A binder for this bacterial glutaredoxin domain-containing protein faces a mixed surface. Loops present hydrophobic side chains and backbone groups available for hydrogen bonding, while neighbouring helices add a tryptophan and positively charged arginines. The chemical problem is to cover the nonpolar parts without leaving buried polar groups short of partners.

Target sequence: MVKLLSLCFLCLSVFAEKVELFYLPGCYWCREVDKVIDEMHVHSKIEFHDISKDRDARIRLVTVGGKPQVPCLFVDNKPMYESREIIDWLKTRWK

Starting nanobody (VHH): EVQLVESGGGLVQPGGSLRLSCAASRFNFSESIMYWVRQAPGKGLEWVSEIDAGGIVTKYPDSVKGRFTISRDNAKNTLYLQMNSLRPEDTAVYYCAAHEQIPISSKVRLSEYRGQGTLVTVSS

Structure prediction before any mutation:
Amino acid sequence: MVKLLSLCFLCLSVFAEKVELFYLPGCYWCREVDKVIDEMHVHSKIEFHDISKDRDARIRLVTVGGKPQVPCLFVDNKPMYESREIIDWLKTRWK
Amino acid sequence: EVQLVESGGGLVQPGGSLRLSCAASRFNFSESIMYWVRQAPGKGLEWVSEIDAGGIVTKYPDSVKGRFTISRDNAKNTLYLQMNSLRPEDTAVYYCAAHEQIPISSKVRLSEYRGQGTLVTVSS
């Protein structure tokens, strides 16, 4: 029982989420999110997708995310569009 | 309202060339992603080419790569598609399309526009 529960805990322990930021260079809230990422020194932990240049990312933003709007943070393919929620998630995850 | 008006379609023999134009007005053309899509008879829409706002990044599917060239003239608000070495399977209605960046509460949303199309027929 204890050994099985320990194994289940290890199976649920994902060591790193896949974190992706969809953005446009001239977007105010995209810049505000980027400032938080820079302050926390976590830029290398995030894949960045400029949707003005990356067609596949732009399609995925709509088909998986649900709307063609930035900023949007994907955490393990789950979309987060609310800018304050994104910032709170970043600050909580990598304090 | 937003206007996208395609021209330059017509009947051409296989191996021939056509140049399509798209006149754009009443939106921010120079800041928009521009692209071409086509619809062959009885088929769905197929994207054909895309060009970024600066005219530097272009993209093509394998079906047209090397034969088609997208370009834009931001001073004239005009998008172009040069089509060379045309094949019967290129027969379609060709649509000019745009993604415009629309600020909403200091976020940005892409609005999509599409013209009425111009017919290209490639046939002997």

Numbering is sequential along each chain and follows no antibody scheme. All structures and binding effects here are computed predictions, not experimental results. Each design makes one replacement in the current lead, initially the starting nanobody.

## Design 1: H99I

Q: What does H99I, in the binder's CDR3 loop, do?

A: The predicted effect is neutral, so the current lead stays. His99 only grazes target Arg58, whereas isoleucine packs against it. Closer contact brings no evident advantage in this setting.

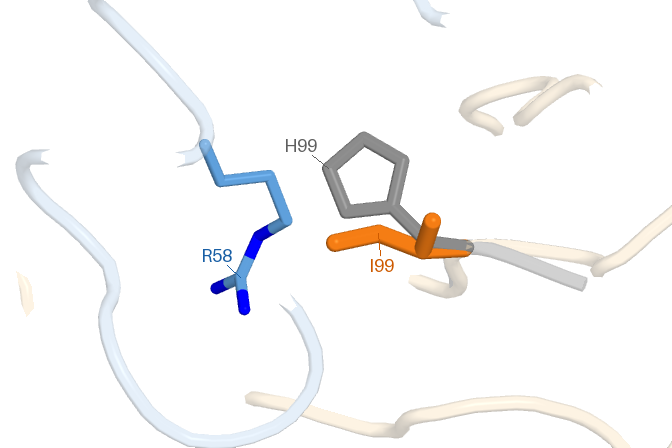
H99I beside target Arg58, with the old side chain gray, the new one orange and the target blue. In every panel, a dashed line is a polar contact in that particular model; the text counts only contacts that most of the models share.

## Design 2: L110T

Q: How does L110T, further along CDR3, fare?

A: It comes out far behind in the prediction. Leu110 packs against target Ile51 and Arg58, and its backbone hydrogen-bonds to that of target Pro68. The variant cannot be placed reliably. Threonine is shorter and more polar, and probably cannot reproduce leucine's fit.

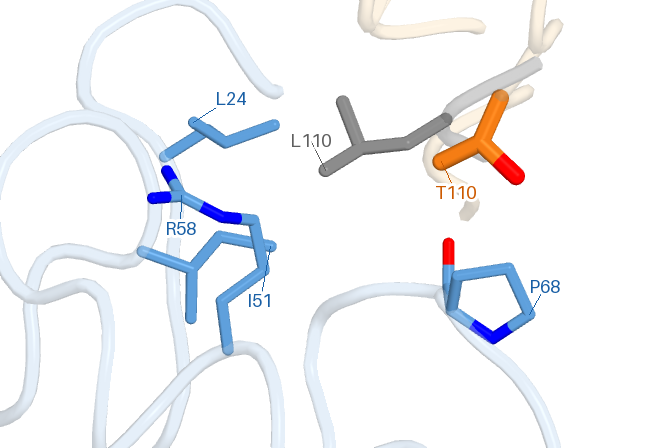
L110T laid onto the current lead's pose, with target Leu24, Ile51, Arg58 and Pro68.

## Design 3: L110M

Q: What about L110M, which keeps the position hydrophobic?

A: This is predicted to impair binding severely. No dependable pose emerges to preserve leucine's contacts with target Ile51, Arg58 and Pro68. Methionine is unbranched and flexible, which suggests that shape matters here as well as hydrophobicity.

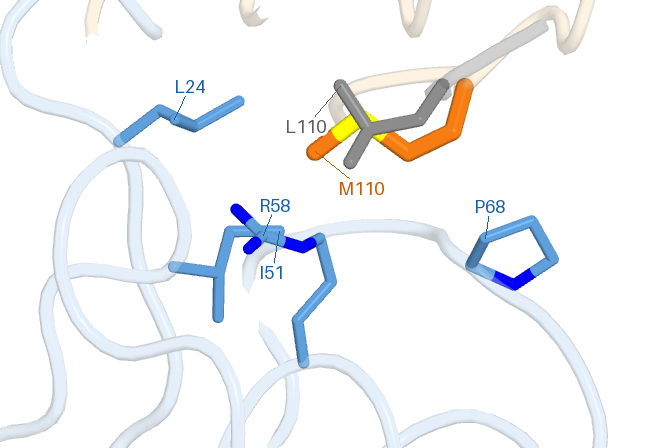
L110M laid onto the current lead's pose, with target Leu24, Ile51, Arg58 and Pro68.

## Design 4: K107I

Q: What happens when K107I puts a hydrophobic residue in place of a CDR3 lysine?

A: The predicted effect is negative. Lys107 lies against target Trp29, Gln69 and Pro71 and forms a salt bridge with target Glu82. Isoleucine's placement is uncertain, but its branched bulk may suit this space poorly.

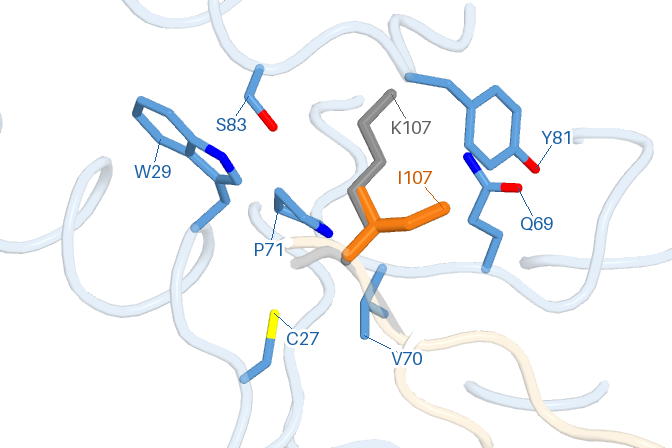
K107I among target residues including Trp29, Gln69 and Pro71.

## Design 5: K107L

Q: How does K107L, branching further from the backbone, compare?

A: It also falls behind the current lead in the prediction. Lysine's contacts around target Trp29 and Gln69 give way to an unresolved arrangement. Moving the branch does not appear to make a bulky hydrophobic residue acceptable.

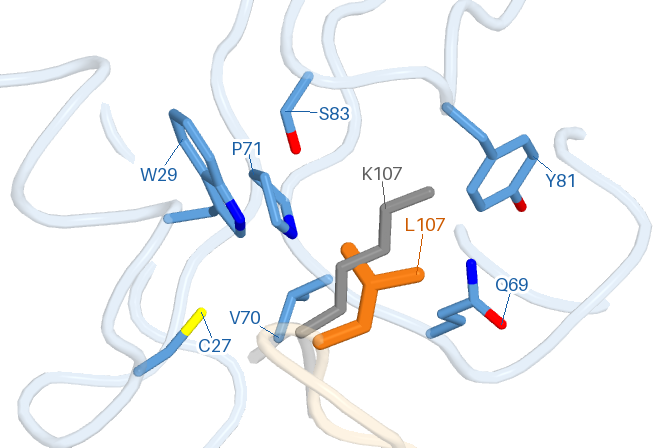
K107L among target residues including Trp29, Gln69 and Pro71.

## Design 6: S105T

Q: S105T adds a methyl group in CDR3. What follows?

A: The replacement is predicted to impair binding. Ser105 only brushes target Trp29, and the variant has no trustworthy pose. Contacts do not explain the result, though branching next to the backbone might disturb the loop's shape.

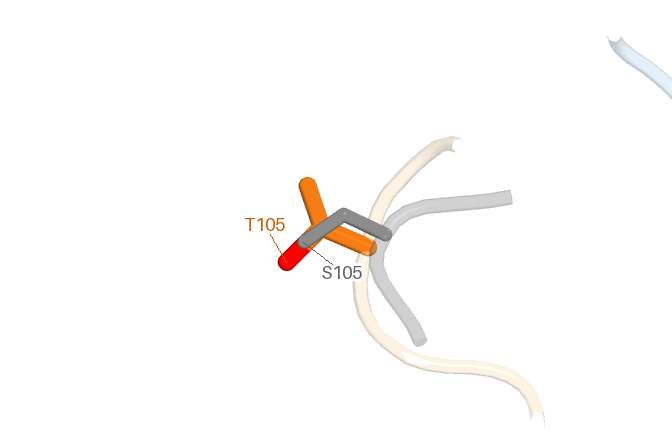
S105T, with no target residue close enough to be drawn.

## Design 7: H99R

Q: What is the effect of a long, positive side chain from H99R?

A: The predicted effect is strongly negative. His99 sits at the edge of target Arg58, so an arginine here could bring like charges together. Repulsion remains an inference, since the variant's position is uncertain.

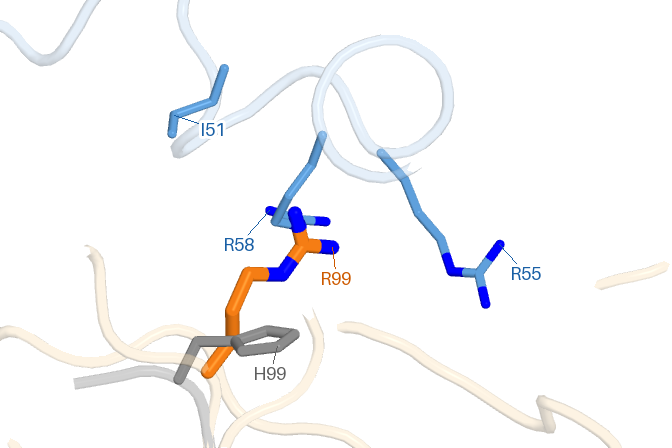
H99R laid onto the current lead's pose, with target Ile51, Arg55 and Arg58.

## Design 8: R109P

Q: How does CDR3 respond to R109P?

A: The design lands far behind in the prediction. Arg109 rests against target Pro68, and its neighbours form backbone hydrogen bonds with target Val70 and Pro68. The variant finds no reliable pose, perhaps because proline's ring distorts this stretch of backbone.

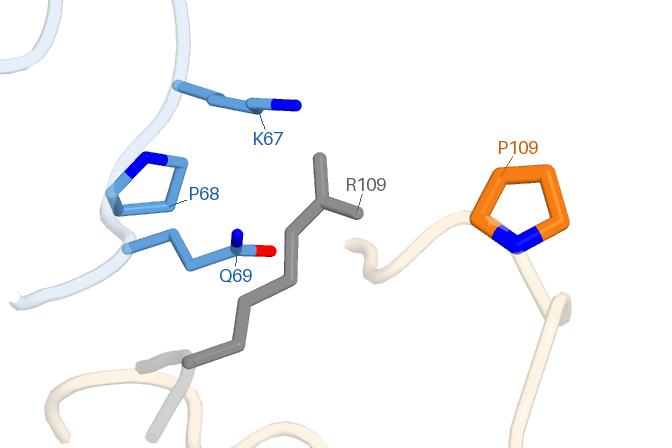
R109P laid onto the current lead's pose, with target Lys67, Pro68 and Gln69.

## Design 9: V108Q

Q: What does V108Q, introducing an amide into CDR3, do?

A: It is predicted to impair binding greatly. Val108 nestles against target Leu24 and Cys27 and pairs its backbone with target Val70. Glutamine cannot be placed with confidence and is plausibly too long and polar for this patch.

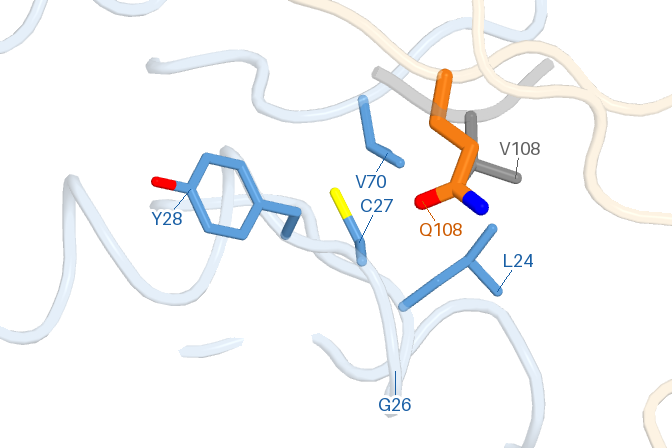
V108Q with target residues including Leu24, Cys27 and Val70.

## Design 10: I33H

Q: How does I33H, in CDR1, compare?

A: The predicted effect is large and negative. Ile33 packs against target Ser52 and Arg58, while histidine leaves the complex poorly defined. A flat, polar ring may be a poor substitute for aliphatic packing here.

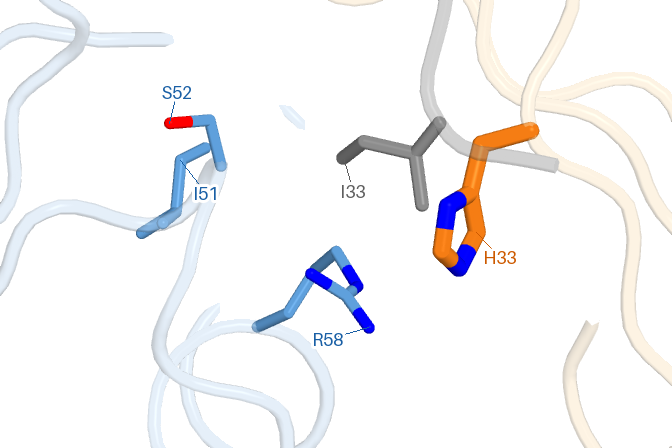
I33H with target Ile51, Ser52 and Arg58.

## Design 11: L110V

Q: What happens when L110V shortens the leucine by one carbon?

A: It finishes far behind in the prediction, without a dependable pose. Valine may lack the reach to meet target Ile51 and Arg58 as leucine does, again pointing to a specific fit.

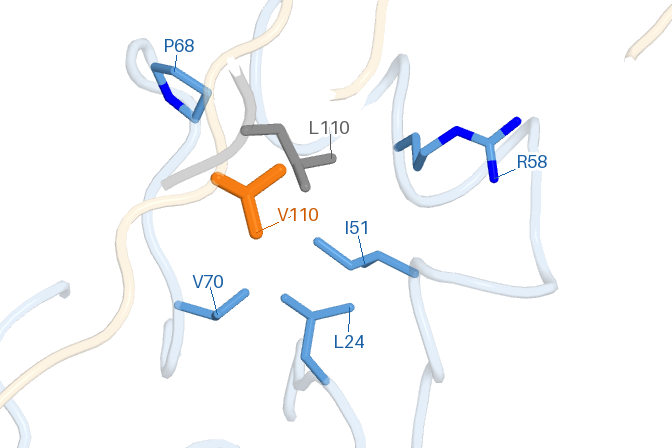
L110V with target residues including Ile51, Arg58 and Pro68.

## Design 12: V108Y

Q: How does an aromatic replacement, V108Y, fare?

A: Tyrosine is predicted to impair binding sharply. Valine's contacts with target Leu24, Cys27 and Val70 have no reliable counterpart in the variant. Together with V108Q, this suggests room for only a compact side chain.

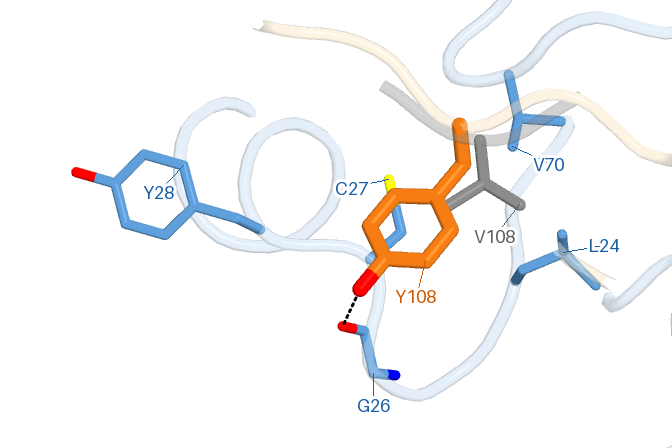
V108Y with target residues including Leu24, Cys27 and Tyr28.

## Design 13: Q101F

Q: What does Q101F, exchanging a CDR3 amide for an aromatic ring, do?

A: It is predicted to improve binding and becomes the current lead. Gln101 packs only against target Leu24, whereas phenylalanine also reaches target Ile51 and Ser52. Binder Val108 gains packing against target Val70 too. The broad, nonpolar ring probably covers this largely hydrophobic patch better than an amide can.

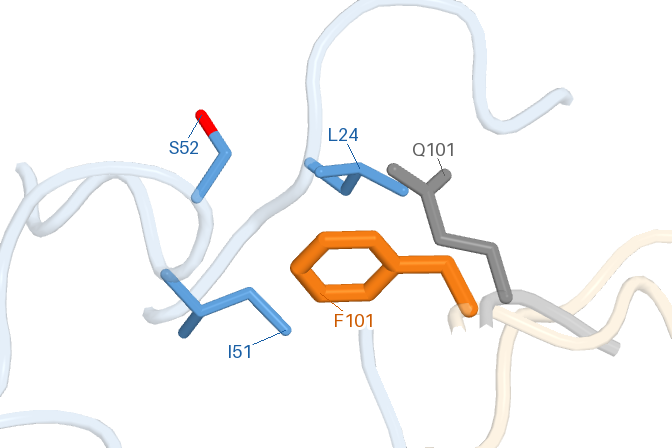
Q101F with target Leu24, Ile51 and Ser52.

## Design 14: R109Y

Q: With Phe101 carried forward, what does R109Y do?

A: It comes out about level in the prediction and is not kept. In the current lead, Arg109 merely skims target Pro68 and Gln69. Tyrosine packs against Gln69 and hydrogen-bonds to it, but that bond may simply replace one to water.

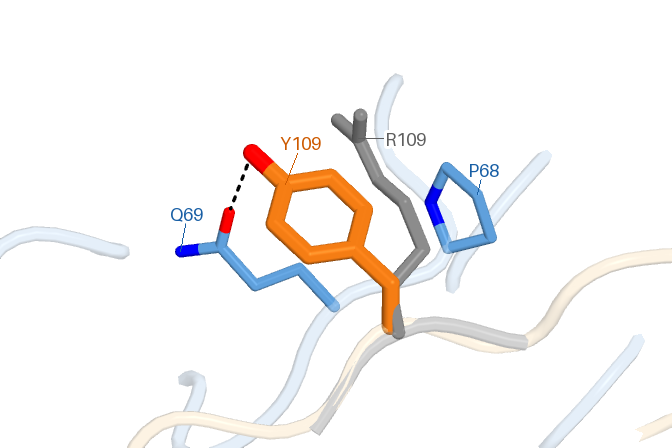
R109Y with target Pro68 and Gln69.

## Design 15: S105V

Q: What follows from the nonpolar replacement S105V?

A: The predicted effect is negative. Serine's light touch on target Trp29 gives way to no consistent contact. Binder Ser106 gains packing against Trp29, but binder Lys107 loses it, and Leu110 no longer packs against target Ile51. As with threonine, branching may reshape the loop.

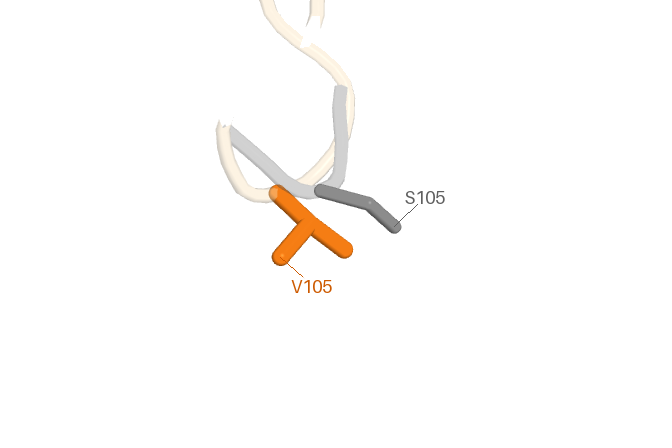
S105V, with no target residue close enough to be drawn.

## Design 16: K107G

Q: What happens when K107G removes the side chain altogether?

A: It comes out ahead in the prediction and joins Q101F in the current lead. Lysine's packing against target Trp29 and Gln69 and its salt bridge to Glu82 disappear, and glycine only brushes target Cys27, Trp29, Val70 and Pro71.

Nearby contacts rearrange. Binder Ile104 now packs against target Gln69, binder Ser106 hydrogen-bonds to that residue, and Ser105 makes a backbone hydrogen bond to target Trp29. Ser106 gives up its packing on target Tyr28 and backbone bond with Trp29, and Val108 stops packing against target Val70. Glycine's small size and flexibility may allow a loop shape that lysine, isoleucine and leucine hinder.

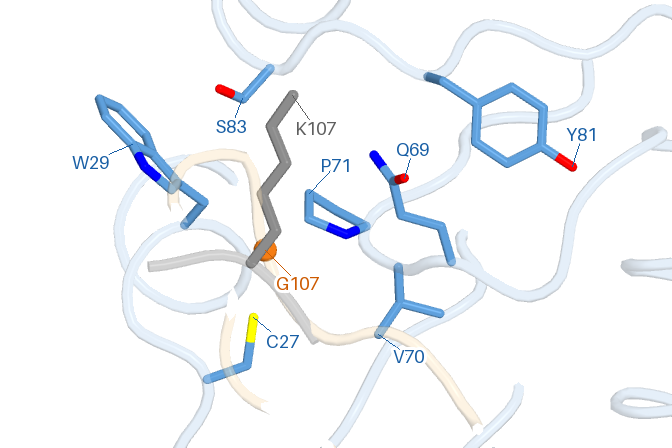
K107G with target residues including Cys27, Trp29, Gln69 and Pro71.

## Design 17: H99I

Q: How does H99I fare alongside Phe101 and Gly107?

A: The predicted effect is now positive, and the replacement is carried forward. Isoleucine again turns a glancing contact with target Arg58 into packing. Binder Glu50 loses its salt bridge to target Arg55, and Arg109 its packing against target Pro68. These contacts do not explain the difference from design 1, but the replacement's value appears to depend on the surrounding loop.

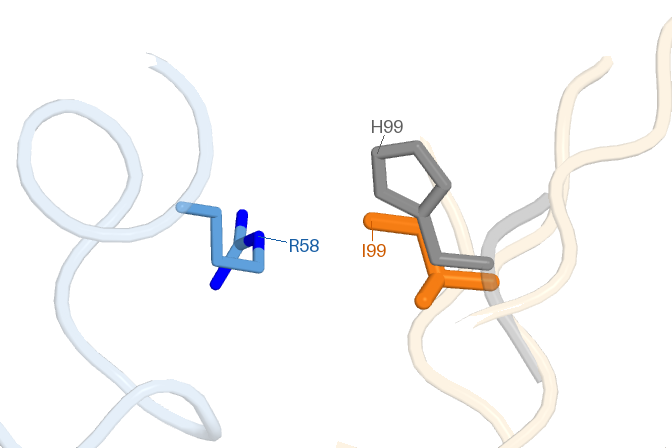
H99I with target Arg58.

## Design 18: L110I

Q: What does L110I, exchanging leucine for its isomer, do?

A: It is predicted to impair binding, so leucine stays. Isoleucine retains packing against target Ile51 and Pro68 and the backbone bond to Pro68, but loses packing against target Arg58. Leucine's branch position seems to let it span the whole patch.

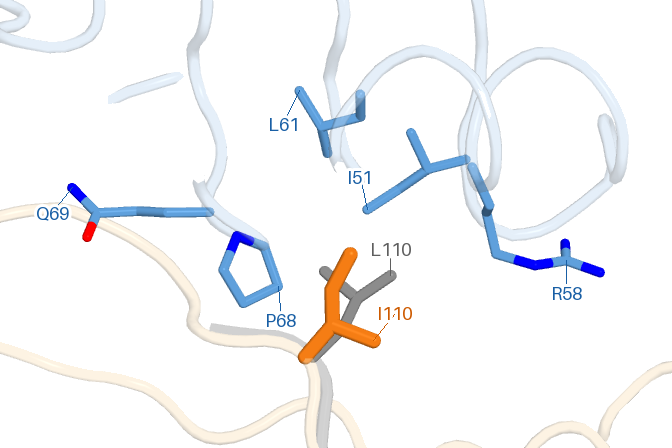
L110I with target residues including Ile51, Arg58 and Pro68.

## What this target wants

The best design combines Q101F, K107G and H99I. It comes out far ahead of the start in the prediction, with a confidently modelled interface.

Final sequence: EVQLVESGGGLVQPGGSLRLSCAASRFNFSESIMYWVRQAPGKGLEWVSEIDAGGIVTKYPDSVKGRFTISRDNAKNTLYLQMNSLRPEDTAVYYCAAIEFIPISSGVRLSEYRGQGTLVTVSS

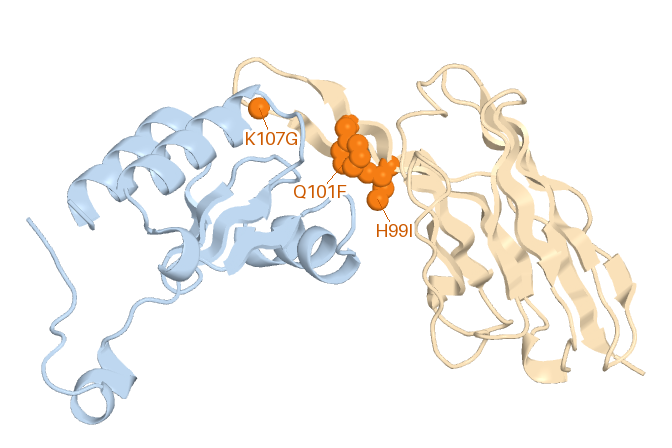
The final complex, target pale blue and binder pale orange, with side chains that differ from the start as orange spheres.

The predictions favor closely fitted hydrophobic side chains in CDR3: aromatic Phe101 over target Leu24, Ile51 and Ser52, compact Val108 against target Leu24 and Cys27, and Leu110 across target Ile51, Arg58 and Pro68. Val108 and Leu110 also pair their backbones with target Val70 and Pro68. Around target Arg58, the favored binder residues are aliphatic Ile33 and, in the final loop, Ile99.

Binder Glu50 forms a salt bridge with that arginine, Trp47 packs against target Arg55, and Lys59 bonds to the backbone of target Lys53, although no replacement tests these contacts.

Near target Trp29 and Gln69, the predictions favor small binder residues, Ser105 and Gly107, with Ile104 and Ser106 engaging Gln69. They disfavor branched side chains at binder positions 105 and 107, histidine at 33, arginine at 99, long or bulky polar residues at 108, proline at 109, and even close relatives of leucine at 110.